# Reading a nanobody interface on a cytochrome b5 domain

The binder covers a patch of loops and short helices, largely hydrophobic with polar edges, on a cytochrome b5 heme-binding domain-containing protein from Triparma laevis.

Target: MQLDTLVLGFGLMDWNRLKQSSKDLPQLRGTGLKNYTLEEVRNHKSLHDCWIVLRGVVYNVSAYLAYHPGGSRIIEKFAGEECTEEFDKYHQWVNIEGLVGVLKVGFIAKK

Starting nanobody: QVQLVESGGGSVQAGGSLRLSCAASGSVLKNYPLAWFRQAPGKGREGVAVIVGIIRYVDAVKGRFTISQDNAKNTLYLQMNSLKPEDTAMYYCAADSDVGPGFVFSASQPGWYWGQGTQVTVSS

Backbone model:
């Protein structure tokens, strides 16, 4: 029975469940991982098409936004940007591969 | 300013379908969390579906309702199939809320901009 007041869960358990049950969270649509310039990444700075760069790896973090402990707006600030330094200020002990590894879309090209 | 205008409500028999539309101002569809809520007679306003980078549905509508957006037309949609009398409600388009872990998808969360609502009535 669905309770009338139930709301959609956005906790860590819900994120882990989503990662295990979903086929294409980064929306690659069969293209595979690619190399991108920072200029190309900057084209992906809307809330629903939100890419960030961490340690040379490009992630489409759109699917993760609702599950972020600090809320979706703080990640939105880094949409389309290199954010390694800002990430490390707040997330020194976060296993990034475990958290968002499934969201990889590619790597930063050297030029 | 966020402006949202719903349309497409009406009366249908159980098992029928309706498509709701929500015309939105400016760049709302690209930059805002987007949702449909509903309020049945005598009940609080409850979430139905939400887009924040990914689409999620409440269990009561999974497999029957589809939220989508057309950014070129600045329109959010709710396709409602296999309608039941329990789906009878005023349906509201909503935009903008800080949705994250520890929050619930709830009308009481501050920051939602609301449309005026469109009535859906499903008869047996």
């Amino acid at each position: 029975m669905q309770l009338d007041t139930l709301v959609l869960g956005f906790g860590l358990m819900d994120w882990n469940r989503l990662k295990q049950s979903s086929k294409d969270l980064p929306q690659l649509r069969g293209t595979g991982l690619k190399n991108y310039t920072l200029e190309e990444v900057r084209n992906h700075k809307s809330l629903h098409d939100c890419w960030i760069v961490l340690r040379g790896v490009v992630y489409n973090v759109s699917a993760y936004l609702a599950y972020h402990p600090g809320g979706s707006r703080i990640i939105e600030k880094f949409a389309g940007e290199e954010c390694t330094e800002e990430f490390d200020k707040y997330h020194q002990w976060v296993n990034i591969e475990g958290l968002v590894g499934v969201l990889k879309v590619g790597f930063i090209a050297k030029k | 300013q966020v402006q949202l205008v719903e349309s497409g409500g009406g009366s249908v028999q159980a098992g029928g379908s309706l498509r709701l539309s929500c015309a939105a101002s400016g760049s709302v569809l690209k930059n805002y969390p987007l949702a449909w809520f509903r309020q049945a007679p005598g009940k609080g306003r409850e979430g139905v579906a939400v887009i924040v980078g990914i689409i999620r549905y409440v269990d009561a509508v999974k497999g029957r309702f589809t939220i989508s957006q057309d950014n070129a037309k600045n329109t959010l949609y709710l396709q409602m199939n296999s309608l039941k009398p329990e789906d009878t409600a005023m349906y509201y388009c909503a935009a903008d809320s800080d949705v994250g872990p520890g929050f619930v998808f709830s009308a009481s969360q501050p920051g939602w901009y609301w449309g005026q609502g469109t009535q859906v009535t499903v008869s047996s």

Numbering is sequential along each chain, not an antibody scheme. Initially, CDR1 lies against the target's Leu47 and His48, CDR2 reaches His48, Leu8, Leu18 and the helix around Ala66, and CDR3 touches Leu8 and Ala66.

All structures are predicted, and every outcome reflects a computed interface score, not a measurement. Each round modifies the baseline, the best design so far.

## Round 1

L29N+D59Y is far inferior by the score, so the starting design stays. No reliable pose emerges. The binder's Leu29 had a backbone hydrogen bond to the target's His48, while Asp59 had no stable contact. Either substitution could be responsible.

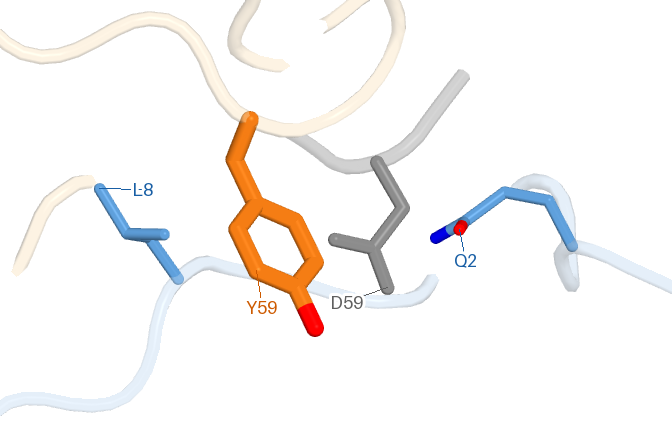
D59Y overlaid on the earlier pose near target Gln2 and Leu8, with the old side chain gray, the new orange and target residues blue. Only one of the repeated predictions is pictured each time, with dashes for its possible hydrogen bonds; some don't hold up in repeat predictions, and the text doesn't count them.

## Round 2

G100P strengthens predicted binding and becomes the baseline. Proline, like glycine, only grazes the target's Gly71, but the binder's Val99 now meets target Leu47, and its Ser106 meets target Val7. Proline may help by stiffening CDR3.

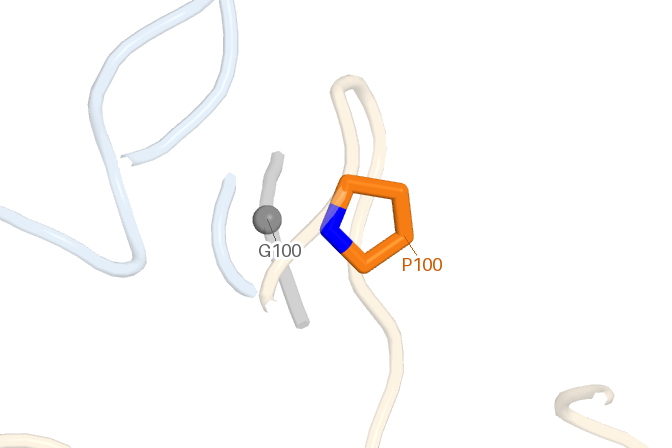
G100P, with the old binder overlaid on the new pose and no target residue close enough to draw.

## Round 3

With K30H+S106M, predicted binding is much weaker, and the pair is dropped. Lys30 rested against the target's Ser46 and bonded backbone to backbone with Leu47; Ser106 lay against target Val7. The variant cannot be placed reliably, leaving the cause open.

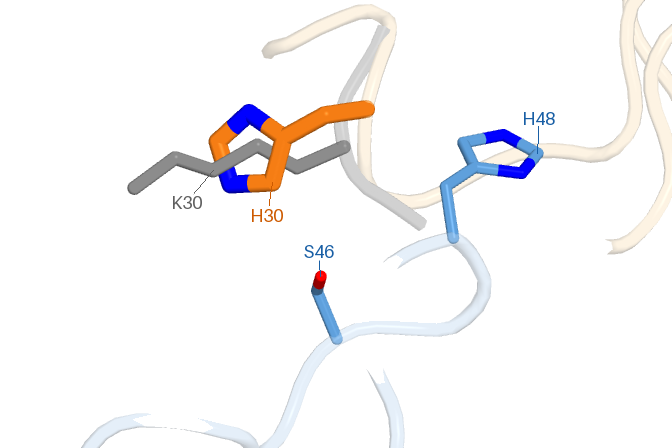
K30H overlaid on the earlier pose beside target Ser46 and His48.

## Round 4

Y32P+S106V scores far below the baseline and is discarded. Tyr32's backbone bonded to the target's His48, and Ser106 touched target Val7; now the pose is uncertain. Proline could distort CDR1, though valine at 106 may also contribute.

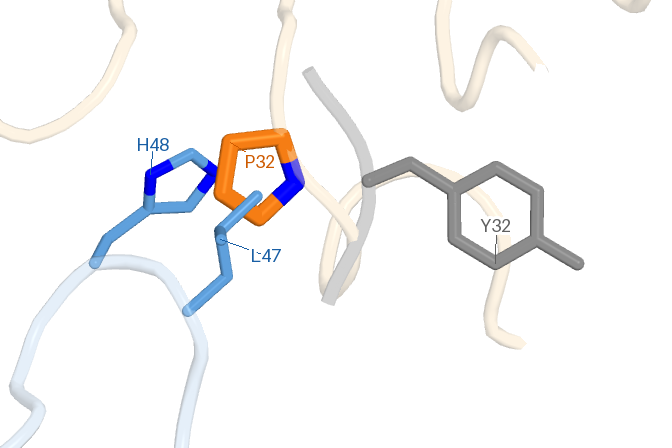
Y32P overlaid on the earlier pose beside target Leu47 and His48.

## Round 5

Y32A+V104T leaves the score about level, so the baseline stands. Ala32 keeps the backbone bond to the target's His48, suggesting the aromatic ring is dispensable. Thr104 gives up valine's faint contact with target Leu8 and Phe10. The binder's Asn31 gains contacts with target Ser46 and Leu47, perhaps offsetting losses elsewhere.

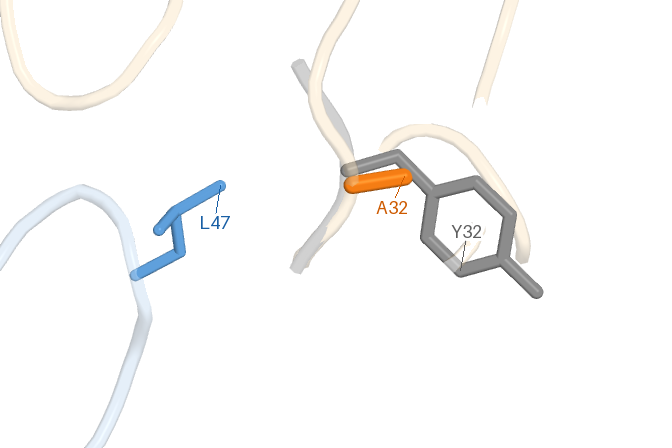
Y32A beside target Leu47.

## Round 6

V99I+V104T is superior by the score, and both substitutions carry forward. Ile99 retains valine's contacts with the target's Ala66 and Ser72, trades Leu47 for Leu65, and adds a second hydrogen bond to Ser72. Thr104 has no lasting contact. The binder's Gly102 gains a backbone bond to target Pro69, and Phe105 reaches target Phe10, although three other backbone bonds disappear, including Tyr32's. Better hydrophobic filling by isoleucine is plausible, but is not tested alone.

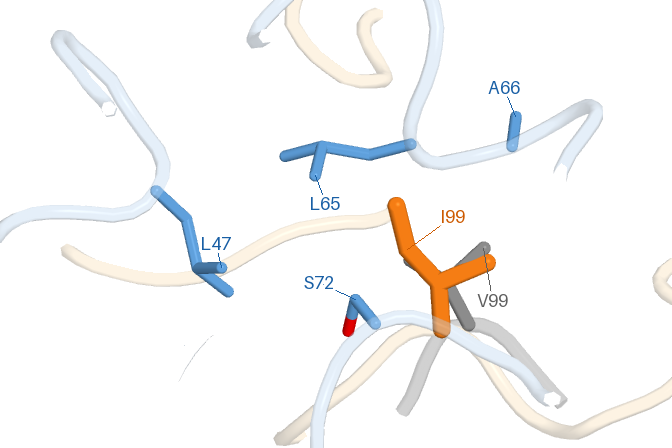
V99I among target Leu47, Leu65, Ala66 and Ser72.

## Round 7

Predicted binding weakens with I54A+G102V, which is set aside. Ala54 still touches the target's Ala63 but loses isoleucine's reach to Leu18. Val102 lacks glycine's backbone bond to target Pro69. Either loss could matter, and new hydrogen bonds elsewhere apparently fail to compensate.

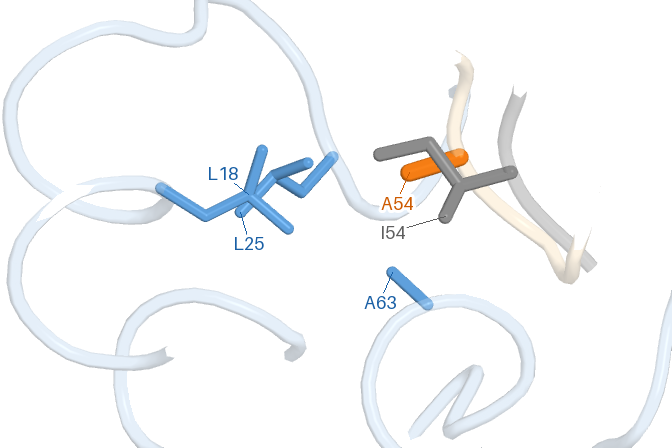
I54A near target Leu18, Leu25 and Ala63.

## Round 8

P101G is markedly inferior by the score and is not kept. Pro101 sat against the target's Gly70, whereas glycine only brushes nearby residues. The pose shifts, breaking the salt bridge from binder Asp98 to target Arg73 and the contact from binder Ile54 to target Leu18. The proline ring probably supplies both packing and loop rigidity.

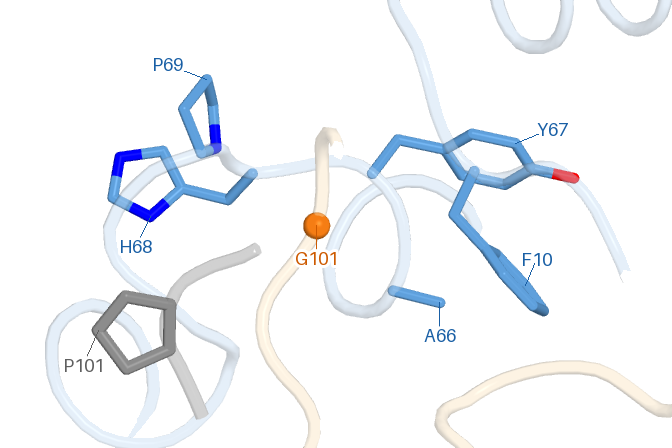
P101G, with the old binder overlaid on the new pose, near target Phe10, Ala66, Tyr67, His68 and Pro69.

## Round 9

D96K makes little difference to the score, and the baseline is unchanged. Neither side chain holds a target contact. The binder's Tyr32 regains its bond to target His48, while Ile99 and Gly102 each lose a hydrogen bond.

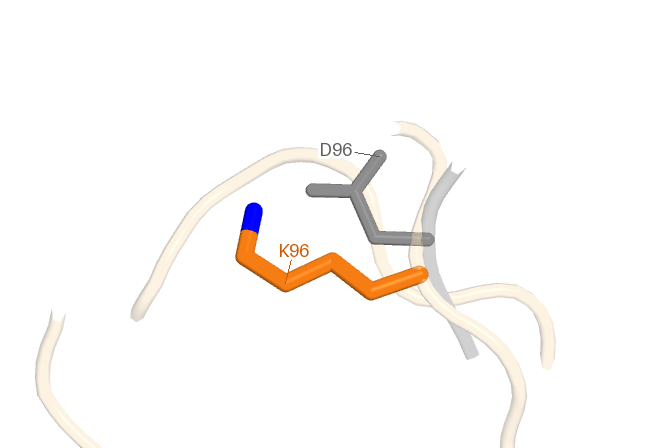
D96K, with no target residue close enough to draw.

## Round 10

G53S+P101D gives much weaker predicted binding and is discarded. No dependable pose remains. Gly53 lay close to the target's Gln27, Leu47, Ser62 and Ala63, where a side chain may crowd. However, losing Pro101 from target Gly70 was already costly in round 8 and could suffice here.

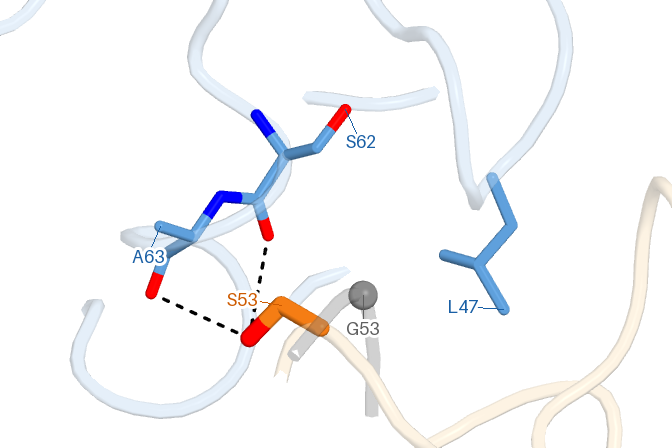
G53S near target Leu47, Ser62 and Ala63.

## Round 11

By the score, F105L is inferior, so phenylalanine stays. Phe105 spans the target's Leu8 and Phe10, but leucine reaches only Leu8. Hydrophobicity alone seems insufficient without the ring's size and shape.

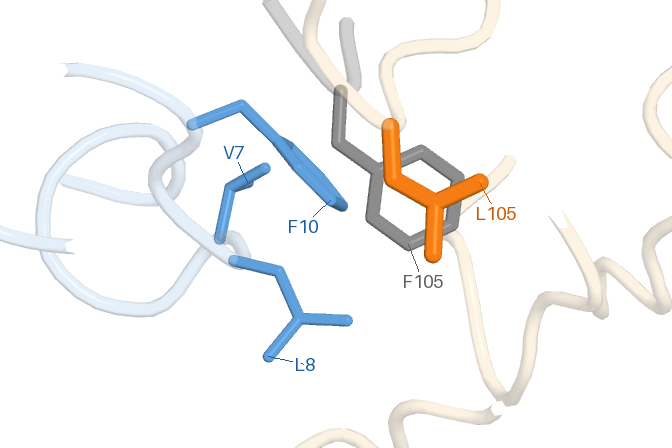
F105L near target Val7, Leu8 and Phe10.

## Round 12

V58I+F105Y falls far below the baseline in score and is dropped, with no trustworthy pose. Both original residues touched the target's Leu8, and Phe105 also met Phe10. An extra carbon at 58 or a hydroxyl at 105 might fit this greasy patch poorly.

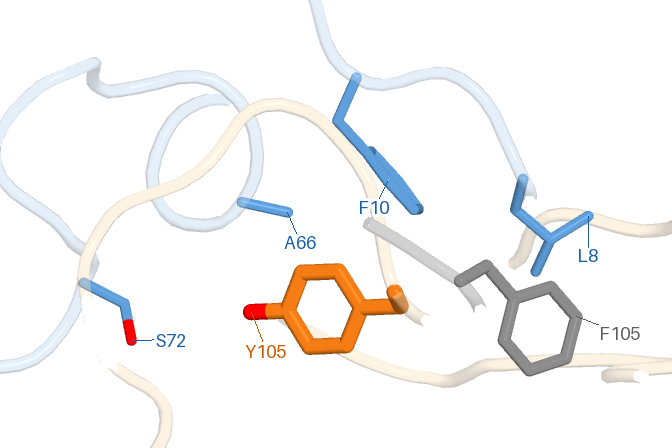
F105Y near target Leu8, Phe10, Ala66 and Ser72.

## Round 13

Y32R+D96K yields stronger predicted binding, and the pair joins the baseline. Tyr32 leaned on the target's Leu47 and His48; Arg32 instead bonds to His48 through its backbone. The binder's Asn31 gains packing against target Ser46 and Leu47, plus a hydrogen bond to Leu47's backbone. Lys96 stays out of contact.

Since D96K alone was neutral, arginine probably drives the gain, perhaps by repositioning CDR1. Similar Asn31 contacts brought no net benefit in round 5, so that explanation is incomplete.

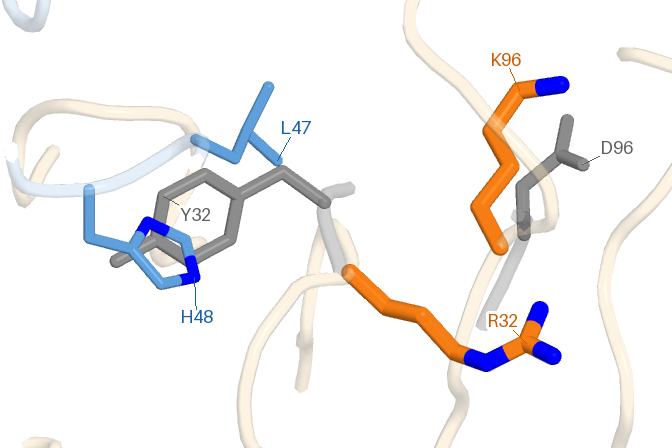
Y32R+D96K, with target Leu47 and His48 drawn.

## Round 14

The score drops steeply with G53K+F103Q, which is not retained. Gly53's backbone bonded to the target's His48 and Ala63, while Phe103 lay against target Phe10 and Ala66. The variant has no reliable pose. Lysine may crowd the first site, or polar glutamine may suit the second poorly.

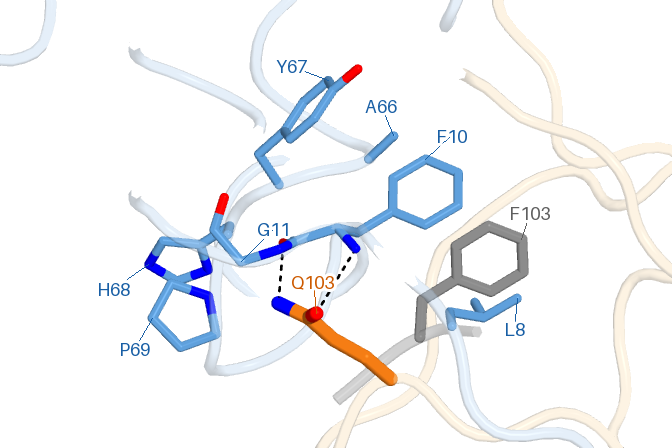
F103Q near target Leu8, Phe10, Gly11, Ala66, Tyr67, His68 and Pro69.

## Round 15

Predicted binding is far weaker for N31L+V50F, so the baseline holds. Leu31 loses asparagine's contacts with the target's Ser46 and Leu47, and its side chain cannot hydrogen-bond. Phe50 presses on target Leu8 and Phe10, which valine only skimmed, but the pose moves and binder Arg32 loses its bond to target His48. Added bulk may displace the binder, though the two effects cannot be separated.

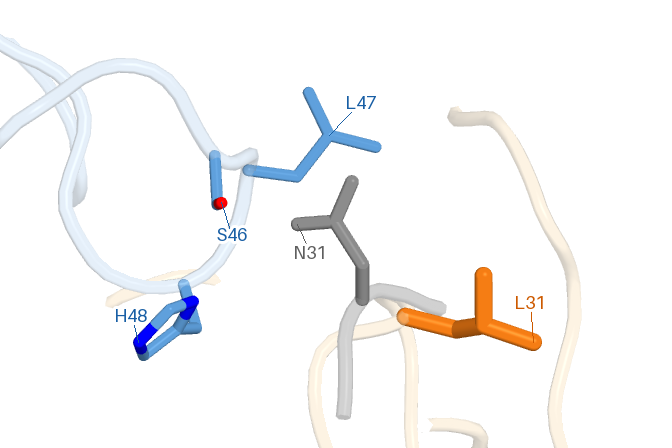
N31L near target Ser46, Leu47 and His48.

## Round 16

D59E+I99A proves far inferior by the score and is discarded. Position 59 stays out of contact. Ala99 keeps both hydrogen bonds to the target's Ser72, but of isoleucine's packing against Leu47, Leu65, Ala66 and Ser72, only Ala66 remains. Lost hydrophobic filling is the likelier cause, although I99A is not isolated.

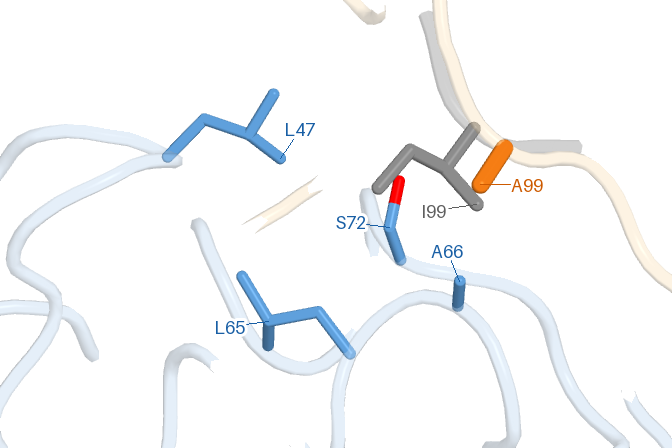
I99A among target Leu47, Leu65, Ala66 and Ser72.

## What the predictions favor

The best design is round 13's, carrying Y32R+D96K+V99I+G100P+V104T. Its modelled interface is confident, and its predicted binding is much stronger than the start's.

Final nanobody: QVQLVESGGGSVQAGGSLRLSCAASGSVLKNRPLAWFRQAPGKGREGVAVIVGIIRYVDAVKGRFTISQDNAKNTLYLQMNSLKPEDTAMYYCAAKSDIPPGFTFSASQPGWYWGQGTQVTVSS

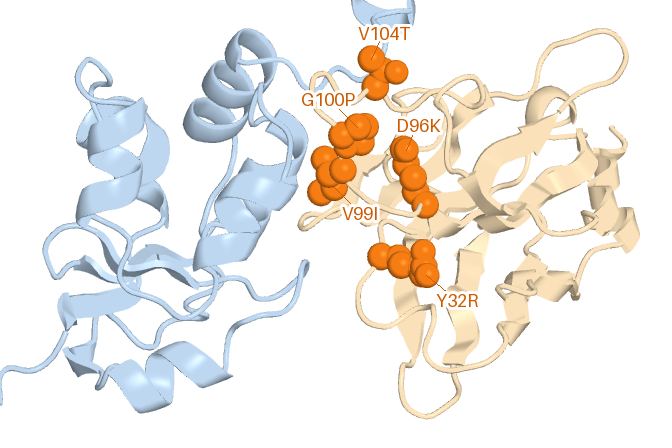
The final complex, with the target pale blue, the binder pale orange and changed side chains as orange spheres.

In CDR3, the predictions favor a branched hydrophobic residue at 99, filling the space among the target's Leu47, Leu65, Ala66 and Ser72, followed by prolines at 100 and 101. Phenylalanines at 103 and 105 cover target Phe10, Gly102 bonds to target Pro69, and acidic Asp98 pairs with target Arg73.

In CDR1, they favor polar Asn31 against the target's Leu47 backbone, with arginine at 32. In CDR2, the best model keeps Gly53 close to target His48 and Ala63, hydrophobic Val52 and Ile54 against target Phe10 and Leu18 respectively, and Arg56 bonded to target Tyr67.

The clearest changes to avoid are glycine at 101 and leucine at 105. Paired substitutions also caution, less certainly, against shrinking 54 or 99, enlarging 50, 53 or 102, making 31 hydrophobic, putting proline at 32, and adding polarity at 103 or 105.